# Strand Pairing and a Loop Tyrosine: A Binder Against a Fatty Acid Kinase Subunit A-like Domain

A tyrosine in a loop is the most distinctive residue of this site: a broad aromatic ring beside a strand and helices rich in nonpolar side chains. The target is the fatty acid kinase subunit A-like C-terminal domain-containing protein from Eubacteriales, and the sequence shown may be one domain of it. All structures and binding outcomes here are computed by a structure prediction model; none is measured in an experiment.

Target: MNPSTEDMLNAIDQVNADTVFILPNNKNIILAANQAQMMVKDKKIVVIPTKTVPQGITAIINYVPDMSVEENEETMKQEITSVKTGQVTYAVRDTMIDDKEIKQGDYMGIGDKGILSVGSEVLEVAFQMVKEMMEDGLELISIYYGEEITEEMAGELKERIGKEFTACDIELQYGGQPIYYYIISAE

Starting design, a 69-residue minibinder: MVRVEHAKIVILMVVQFPDGETLYFPIAKGYVLERAREIYMKLLELLSKLRRGEITREEFYEAYVKLYE

This is the structural model for those sequences.
């Protein structure tokens, strides 16, 4: 059994519910959730194919208790497609992704469709990632900074993004997440 | 500490980090199942208010964080 699927089954077993909606943050967990869905017999498992935490929050925001499970599934799946997400993390080894050379110690800005930026400075990688995420009509940028980022560093990023995208509202929150220096959404 | 109460719906957020660590966030903080139904109902109220425009996205996030104390 895939270890991720085994972990998922154990977690589901601890949930006392008729129906469990599962909101993953990446493709590997989506696959594990789909496998768990086929194996669990005592609960209805609904997998919403969220690839990021901000997509998960949008899915939760669109849940309506007076609607059926099937109607909520459809709505949640539809609404998450409008959220663009980027995540900034650290490269643990030299590699080549999307024809981009990535060296151990580099920071990577990872968007919905792949790597958007690479570099040696976390602020520049995050800013360039946001530039690649943006398109006309987006009105809100949400920045969640992780445990490795100081309030001062996060404030510098917010200020720089605000100068570049003057038509957007920009929210900054301490997320405290490990590993991801920034999680950023645009919508 | 854990009080198992049946719920019709639980939303389980699953976050895998680059190092392979996977964390499971039910609507309640961690696996505190005693409060799962309370937190679920409060989250549904917050989602309804957000959809109707009664609170802003910022107000939603602030209230959401407070559910976990």
């Amino acid at each position: 059994m895939n270890p991720s699927t085994e972990d998922m089954l154990n977690a589901i077993d601890q949930v006392n519910a008729d129906t469990v909606f599962i909101l993953p943050n990446n493709k590997n967990i989506i696959l594990a959730a789909n496998q768990a869905q086929m194996m669990v017999k005592d609960k209805k498992i609904v997998v919403i194919p969220t690839k990021t935490v901000p997509q998960g929050i949008t899915a939760i925001i669109n849940y309506v208790p007076d609607m059926s499970v099937e109607e909520n599934e459809e709505t949640m799946k539809q609404e998450i497609t409008s959220v663009k997400t980027g995540q900034v993390t650290y490269a643990v080894r030299d590699t080549m992704i999307d024809d981009k050379e990535i060296k151990q110690g580099d920071y990577m800005g990872i968007g919905d469709k792949g790597i958007l930026s690479v570099g040696s400075e976390v602020l520049e990688v995050a800013f360039q990632m946001v530039k690649e995420m943006m398109e006309d009509g987006l009105e809100l940028i949400s920045i969640y900074y992780g445990e490795e980022i100081t309030e001062e560093m996060a404030g510098e990023l917010k200020e720089r993004i605000g100068k570049e995208f003057t038509a957007c509202d920009i929210e900054l929150q301490y997320g405290g997440q490990p590993i991801y220096y920034y999680i950023i959404s645009a919508e | 500490m854990v009080r198992v109460e049946h719920a019709k719906i639980v939303i389980l957020m699953v976050v895998q980090f680059p190092d392979g660590e996977t964390l499971y966030f039910p609507i309640a903080k961690g696996y505190v199942l005693e409060r799962a139904r309370e937190i679920y109902m409060k989250l549904l109220e917050l989602l309804s208010k957000l959809r109707r425009g009664e609170i802003t996205r910022e107000e939603f996030y602030e209230a959401y964080v407070k559910l976990y104390e």

The tyrosine is the target's Y63. In the starting design, the binder's strand 1 runs along the target strand T19 to L23, pairing backbone to backbone. The binder's I9 and I11 rest against Y63, while its Y24, in strand 2, reaches the target helix residues D7, M8 and A11.

## The far end of strand 1 and the binder's helices

What does V14K/R57Q do to the starting design, the first incumbent? V14, in strand 1, nestles against the target's M8 and I29 and shares backbone H-bonds with L23 and N25. R57, in helix 2, has no steady target contact.

The pair is predicted to impair binding, so the incumbent stays. The model gives no reliable placement for the new side chains. A likely problem is lysine's charge beside nonpolar M8 and I29, though R57Q changes at the same time.

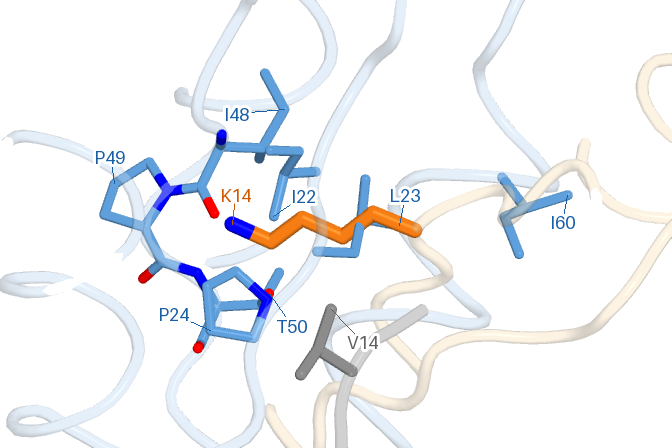
V14K laid onto the earlier design's pose, with the old side chain gray, the new one orange and the target's residues, including L23, P24 and I60, blue. Each close-up shows one of several predicted models, with close polar atoms joined by dashes; the text goes by what most predictions agree on, which may be fewer bonds.

Would Q16H/Y40W suit the same incumbent? Q16, in strand 1, uses its backbone to H-bond with the target's N25, H-bonds to N26 and lies against I29. Y40, in helix 1, touches nothing steadily.

This design is computed to be unfavorable and is set aside. Its pose is too uncertain to read new contacts. Histidine's different shape may disturb the polar contacts of Q16, but Y40W could also contribute.

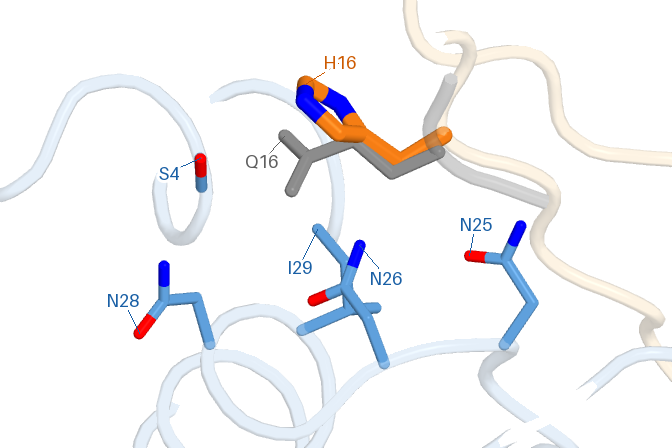
Q16H beside the target's S4, N25, N26, N28 and I29.

Can residues that don't touch the target matter? M41P/R57F alters one residue in helix 1 and one in helix 2, neither with a steady target contact.

The predicted effect is positive, and this design becomes the incumbent. Both new residues still lack steady contacts, although the binder's pose shifts. The contacts don't explain the gain, nor do they show which change matters.

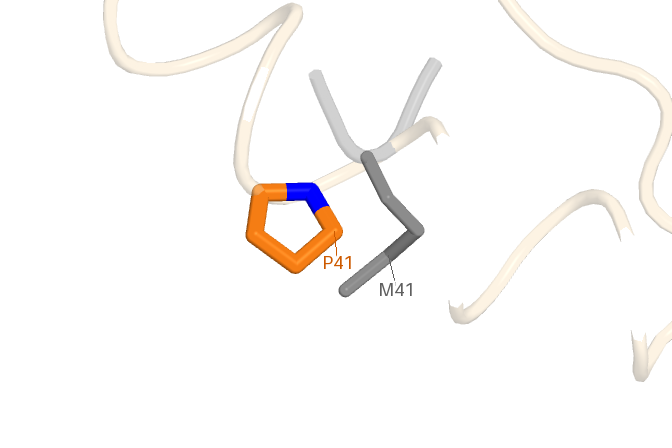
M41P, with the old binder laid onto the new pose; no target residue is close enough to be drawn.

How does Q16N/Y40H compare with this new incumbent? Here Q16 keeps its backbone H-bond to the target's N25, H-bonds to N26 and N28, and touches I29. Y40 now rests on Y63.

The changes are predicted to be damaging, and the incumbent is kept. N16 retains every Q16 contact except the H-bond to N28, while H40 loses Y63. Asparagine's shorter side chain may reach less well, but the lost tyrosine contact clouds the comparison.

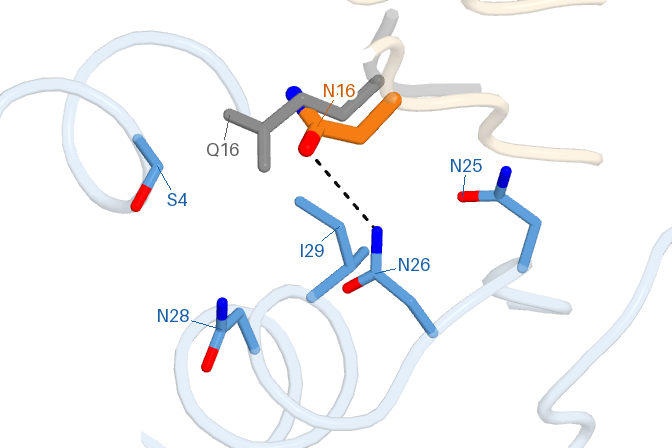
Q16N beside the target's S4, N25, N26, N28 and I29.

## The entry loop, the middle of strand 1 and helix 1

What if the entry loop becomes more aromatic and strand 1 more polar, as in H6F/I11T? H6 H-bonds to the target's N16 and D18 and lies against N16 and A17. I11 sits among F21, L23 and Y63.

Binding is predicted to be impaired, so this design goes no further. F6 still touches N16 and A17 but has no H-bonds; T11 meets L23 and I60, not F21 or Y63. Phenylalanine's side chain cannot H-bond, a plausible cost here. New contacts elsewhere, including a salt bridge from the binder's R37 to the target's E187, don't make up for the change.

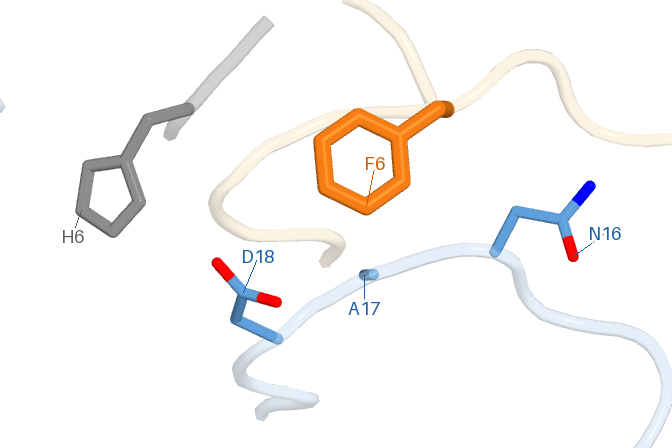
H6F beside the target's N16, A17 and D18, with the old binder laid onto the new pose.

Does strand 1 accept L12H/G53Q? L12 lies against the target's V20 and pairs through its backbone with F21 and L23. G53, in a loop, only grazes Y144.

The predicted effect is negative, leaving the incumbent in place. No dependable pose is available. Histidine is more polar than leucine and may suit V20 poorly, but G53Q is not tested separately.

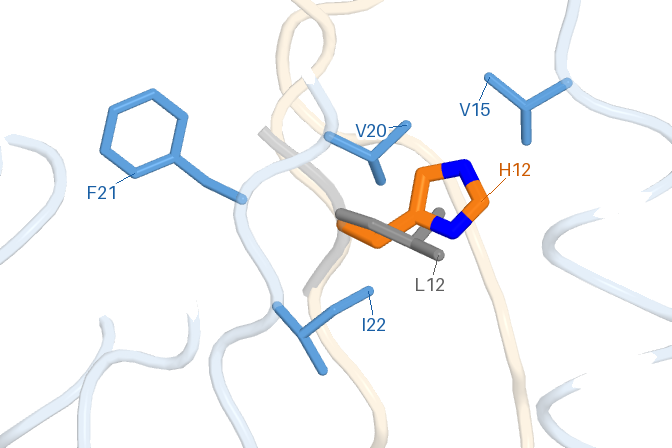
L12H beside the target's V15, V20, F21 and I22.

What happens with methionine at two sites, V15M/R51M? V15, in strand 1, touches the target's N25. R51, in helix 1, lies along I57 and forms a salt bridge with E187.

The model computes this pair to be unfavorable, and the incumbent remains. The new contacts can't be read with confidence. Methionine has no charge with which to replace the salt bridge, a possible reason for the loss, though V15M may matter too.

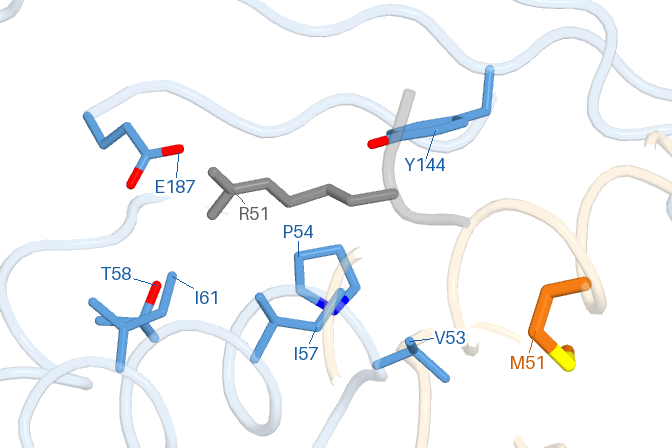
R51M laid onto the earlier design's pose, near the target's V53, I57, T58, Y144 and E187.

Is there room for a large ring in E5P/M13W? E5, in the entry loop, makes only slight contact with the target's N16. M13, in strand 1, touches G56.

The changes are predicted to be advantageous, and the incumbent now carries them. W13 spreads over L23, V53, I57 and I60, while P5 has no steady contact. Tryptophan's large nonpolar surface plausibly helps, even though H6 loses its H-bond to D18 and V15 its contact with N25. K29 also gains contact with Y63. The share owed to E5P is unknown.

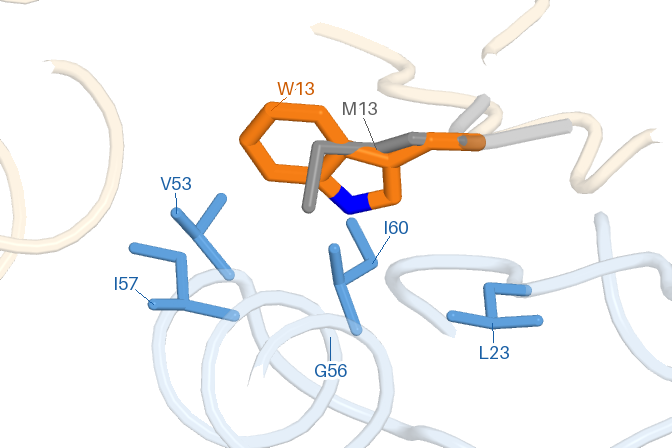
M13W beside the target's L23, V53, G56, I57 and I60.

Can position 12 carry a negative charge, as in L12D/P18L? L12 still lies against the target's V20 and pairs with F21 and L23. P18, in a loop, touches I179 and Y180.

This design is predicted to impair binding severely and is dropped. Its pose is unreliable. A charged aspartate is likely to be a poor partner for V20, but P18L also alters a contacting residue.

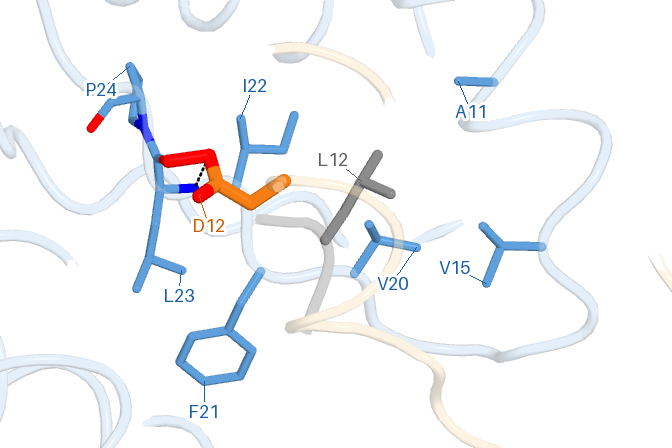
L12D beside target residues including A11, V20, F21, I22 and L23.

## Strand 2, Y63 and the neighboring helices

How would strand 2 fare with I27N/K29E? I27 lies against the target's I60, and K29 against Y63.

The predicted effect is negative, so the incumbent holds. Neither new residue has a steady contact, the pose shifts, and the binder's L47 and R51 lose I60 and I57. Putting polar asparagine in place of isoleucine probably weakens the nonpolar contact at I60; the charge reversal in K29E may add to the harm.

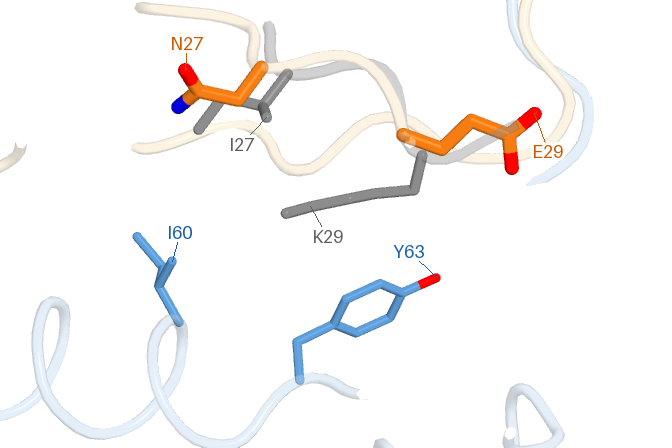
K29E and I27N beside the target's I60 and Y63.

How much does one hydroxyl matter in V15Q/Y24F? Y24 H-bonds to the target's D7 and lies against D7, M8 and A11. V15 makes only light contact with N25 and V53.

Binding is predicted to be impaired, and the incumbent survives. F24 keeps its three neighbors without the H-bond, and Q15 touches what V15 did. Losing the hydroxyl is a plausible cost, but the pose also shifts: I27 and K29 lose I60 and Y63, among other rearrangements.

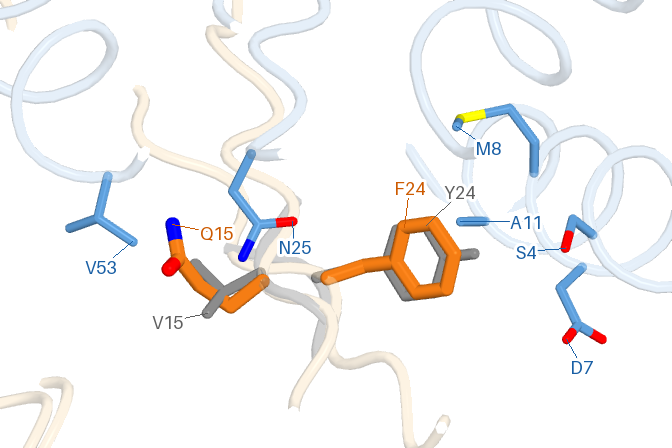
Y24F and V15Q beside the target's S4, D7, M8, A11, N25 and V53.

Is a gentler change at position 12 acceptable in I9N/L12V? I9 lies against the target's F21, Y63 and V69. L12 touches V20 and pairs with F21 and L23.

The pair is computed to be unfavorable and is not carried forward. V12 keeps all the contacts of L12 and adds I22. N9 keeps F21 and H-bonds to Y63 but loses V69. Asparagine's polarity may be the poorer fit among these nonpolar residues, though the pose shifts and L47 and L50 also lose contacts.

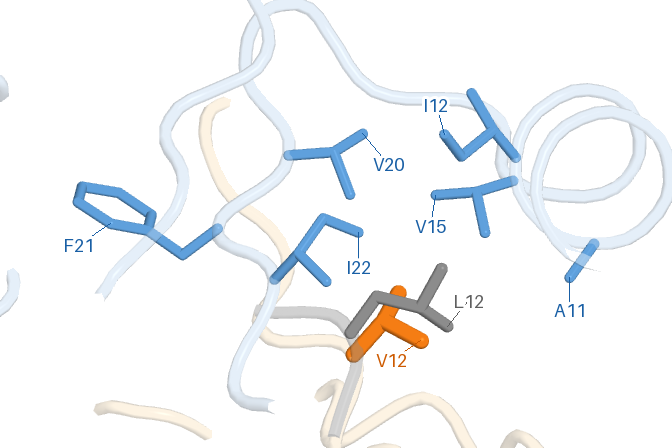
L12V beside the target's A11, I12, V15, V20, F21 and I22.

What if position 29 keeps its positive charge but changes shape, in K29R/L44S? K29 rests on the target's Y63, and L44, in helix 1, on I61.

The change is predicted to improve binding greatly, giving a new incumbent. R29 H-bonds to the backbone of I60 and Y63 and touches Y63 and P65; S44 loses I61. Arginine's broader H-bonding group is a likely advantage, but L44S prevents a clean assignment of credit.

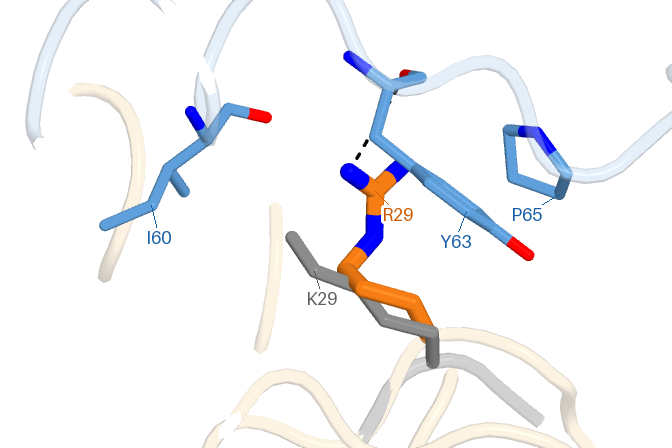
K29R beside the target's I60, Y63 and P65.

## The M8 and A11 face, and back to Y63

Can histidine replace both residues in A7H/Y24H? A7, in the entry loop, pairs through its backbone with the target's N16. Y24 lies against D7, M8 and A11 and H-bonds to the backbone of M8.

Binding is predicted to be strongly impaired, so the incumbent stands. H7 keeps its backbone pairing and adds D18, but H24 loses M8 altogether. Histidine's smaller, more polar ring may suit M8 less well. The pose shifts, and M1 also loses A11.

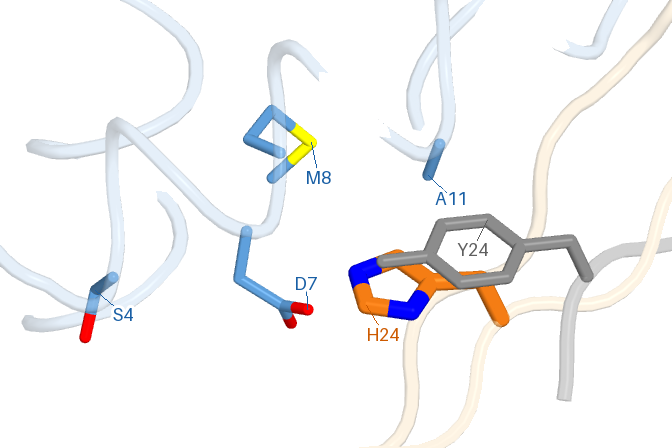
Y24H beside the target's S4, D7, M8 and A11.

Does R29 need its polar group, or is bulk enough? In M1N/R29L, M1 begins in contact with the target's A11 and Q14, while R29 has its H-bonds to the backbone of I60 and Y63 and its contacts with Y63 and P65.

The pair is predicted to be highly damaging and is rejected. L29 touches only Y63, and N1 has no steady contact. Leucine's side chain cannot H-bond, which fits the loss, but the missing M1 contacts may share responsibility.

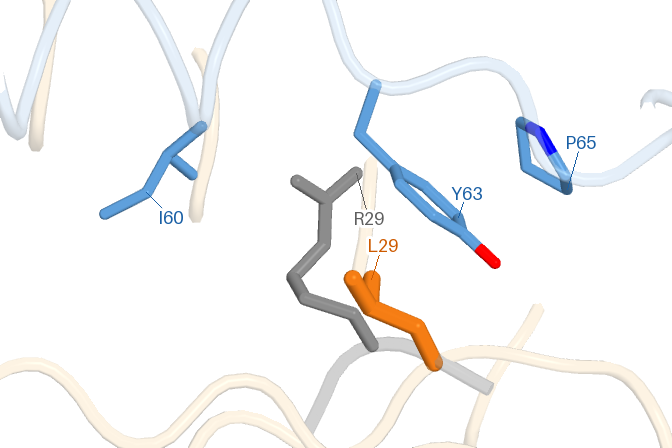
R29L beside the target's I60, Y63 and P65.

Could strand 1 do without a side chain at position 14, in V14G/L50Y? V14 sits against the target's M8 and I29 and pairs with L23 and N25. L50, in helix 1, lies on I57.

The predicted effect is strongly negative, and the incumbent is unchanged. No trustworthy pose shows the new contacts. Glycine offers no side chain to fill the space by M8 and I29, a likely weakness, though L50Y may contribute.

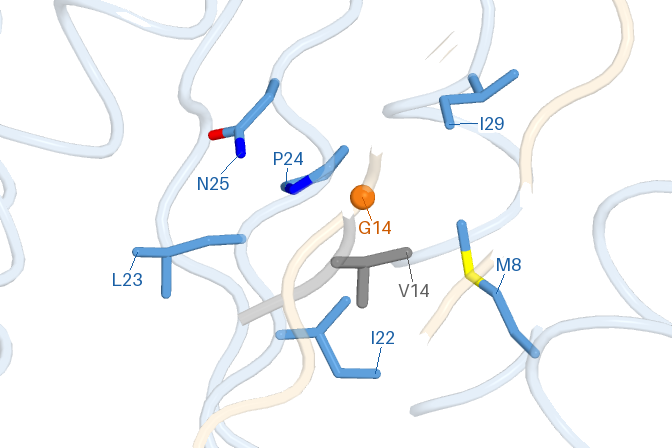
V14G beside the target's M8, I22, L23, P24, N25 and I29.

## The finished design

The best design overall is the incumbent carrying M41P/R57F, E5P/M13W and K29R/L44S. It is predicted to bind far better than the starting design, with a confident modelled interface.

Final design: MVRVPHAKIVILWVVQFPDGETLYFPIARGYVLERAREIYPKLSELLSKLRRGEITFEEFYEAYVKLYE

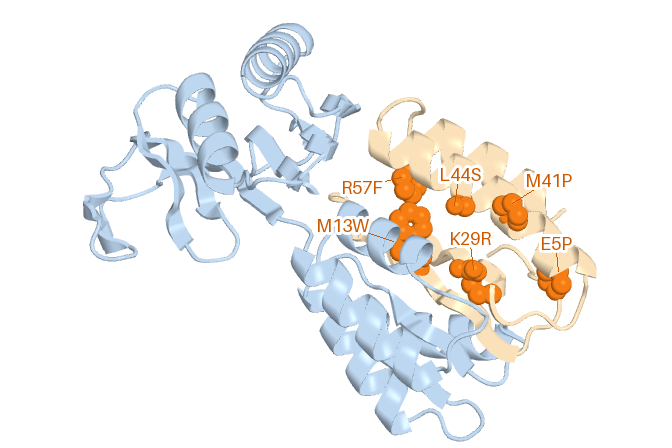
The whole final complex, with the target pale blue, the binder pale orange and the side chains that differ from the start shown as orange spheres.

## What this target wants from a binder

The predictions favor a strand that pairs with T19 to L23 and continues to N25. Along it, nonpolar side chains at binder positions 9, 11, 12 and 14 suit F21, Y63, V20, M8 and I29. Polar or charged replacements, and glycine at 14, all occur in weaker designs, though always with a second change. L12V is also in a weaker design despite keeping its contacts, so its own effect remains open.

At position 13, a large aromatic side chain is favored against L23, V53, I57 and I60. Position 16 favors glutamine near N25, N26 and N28; histidine and asparagine both appear in weaker designs. Position 24 favors tyrosine, which combines ring contacts with an H-bond; neither phenylalanine nor histidine keeps both.

Near Y63, position 29 favors arginine over lysine, while glutamate and leucine accompany losses. Isoleucine at 27 and the helix 1 residues L47, L50 and R51 support the I57 and I60 side. The advice is to keep nonpolar partners for nonpolar patches, retain H-bonding groups at 16, 24 and 29, and test paired changes singly before assigning credit.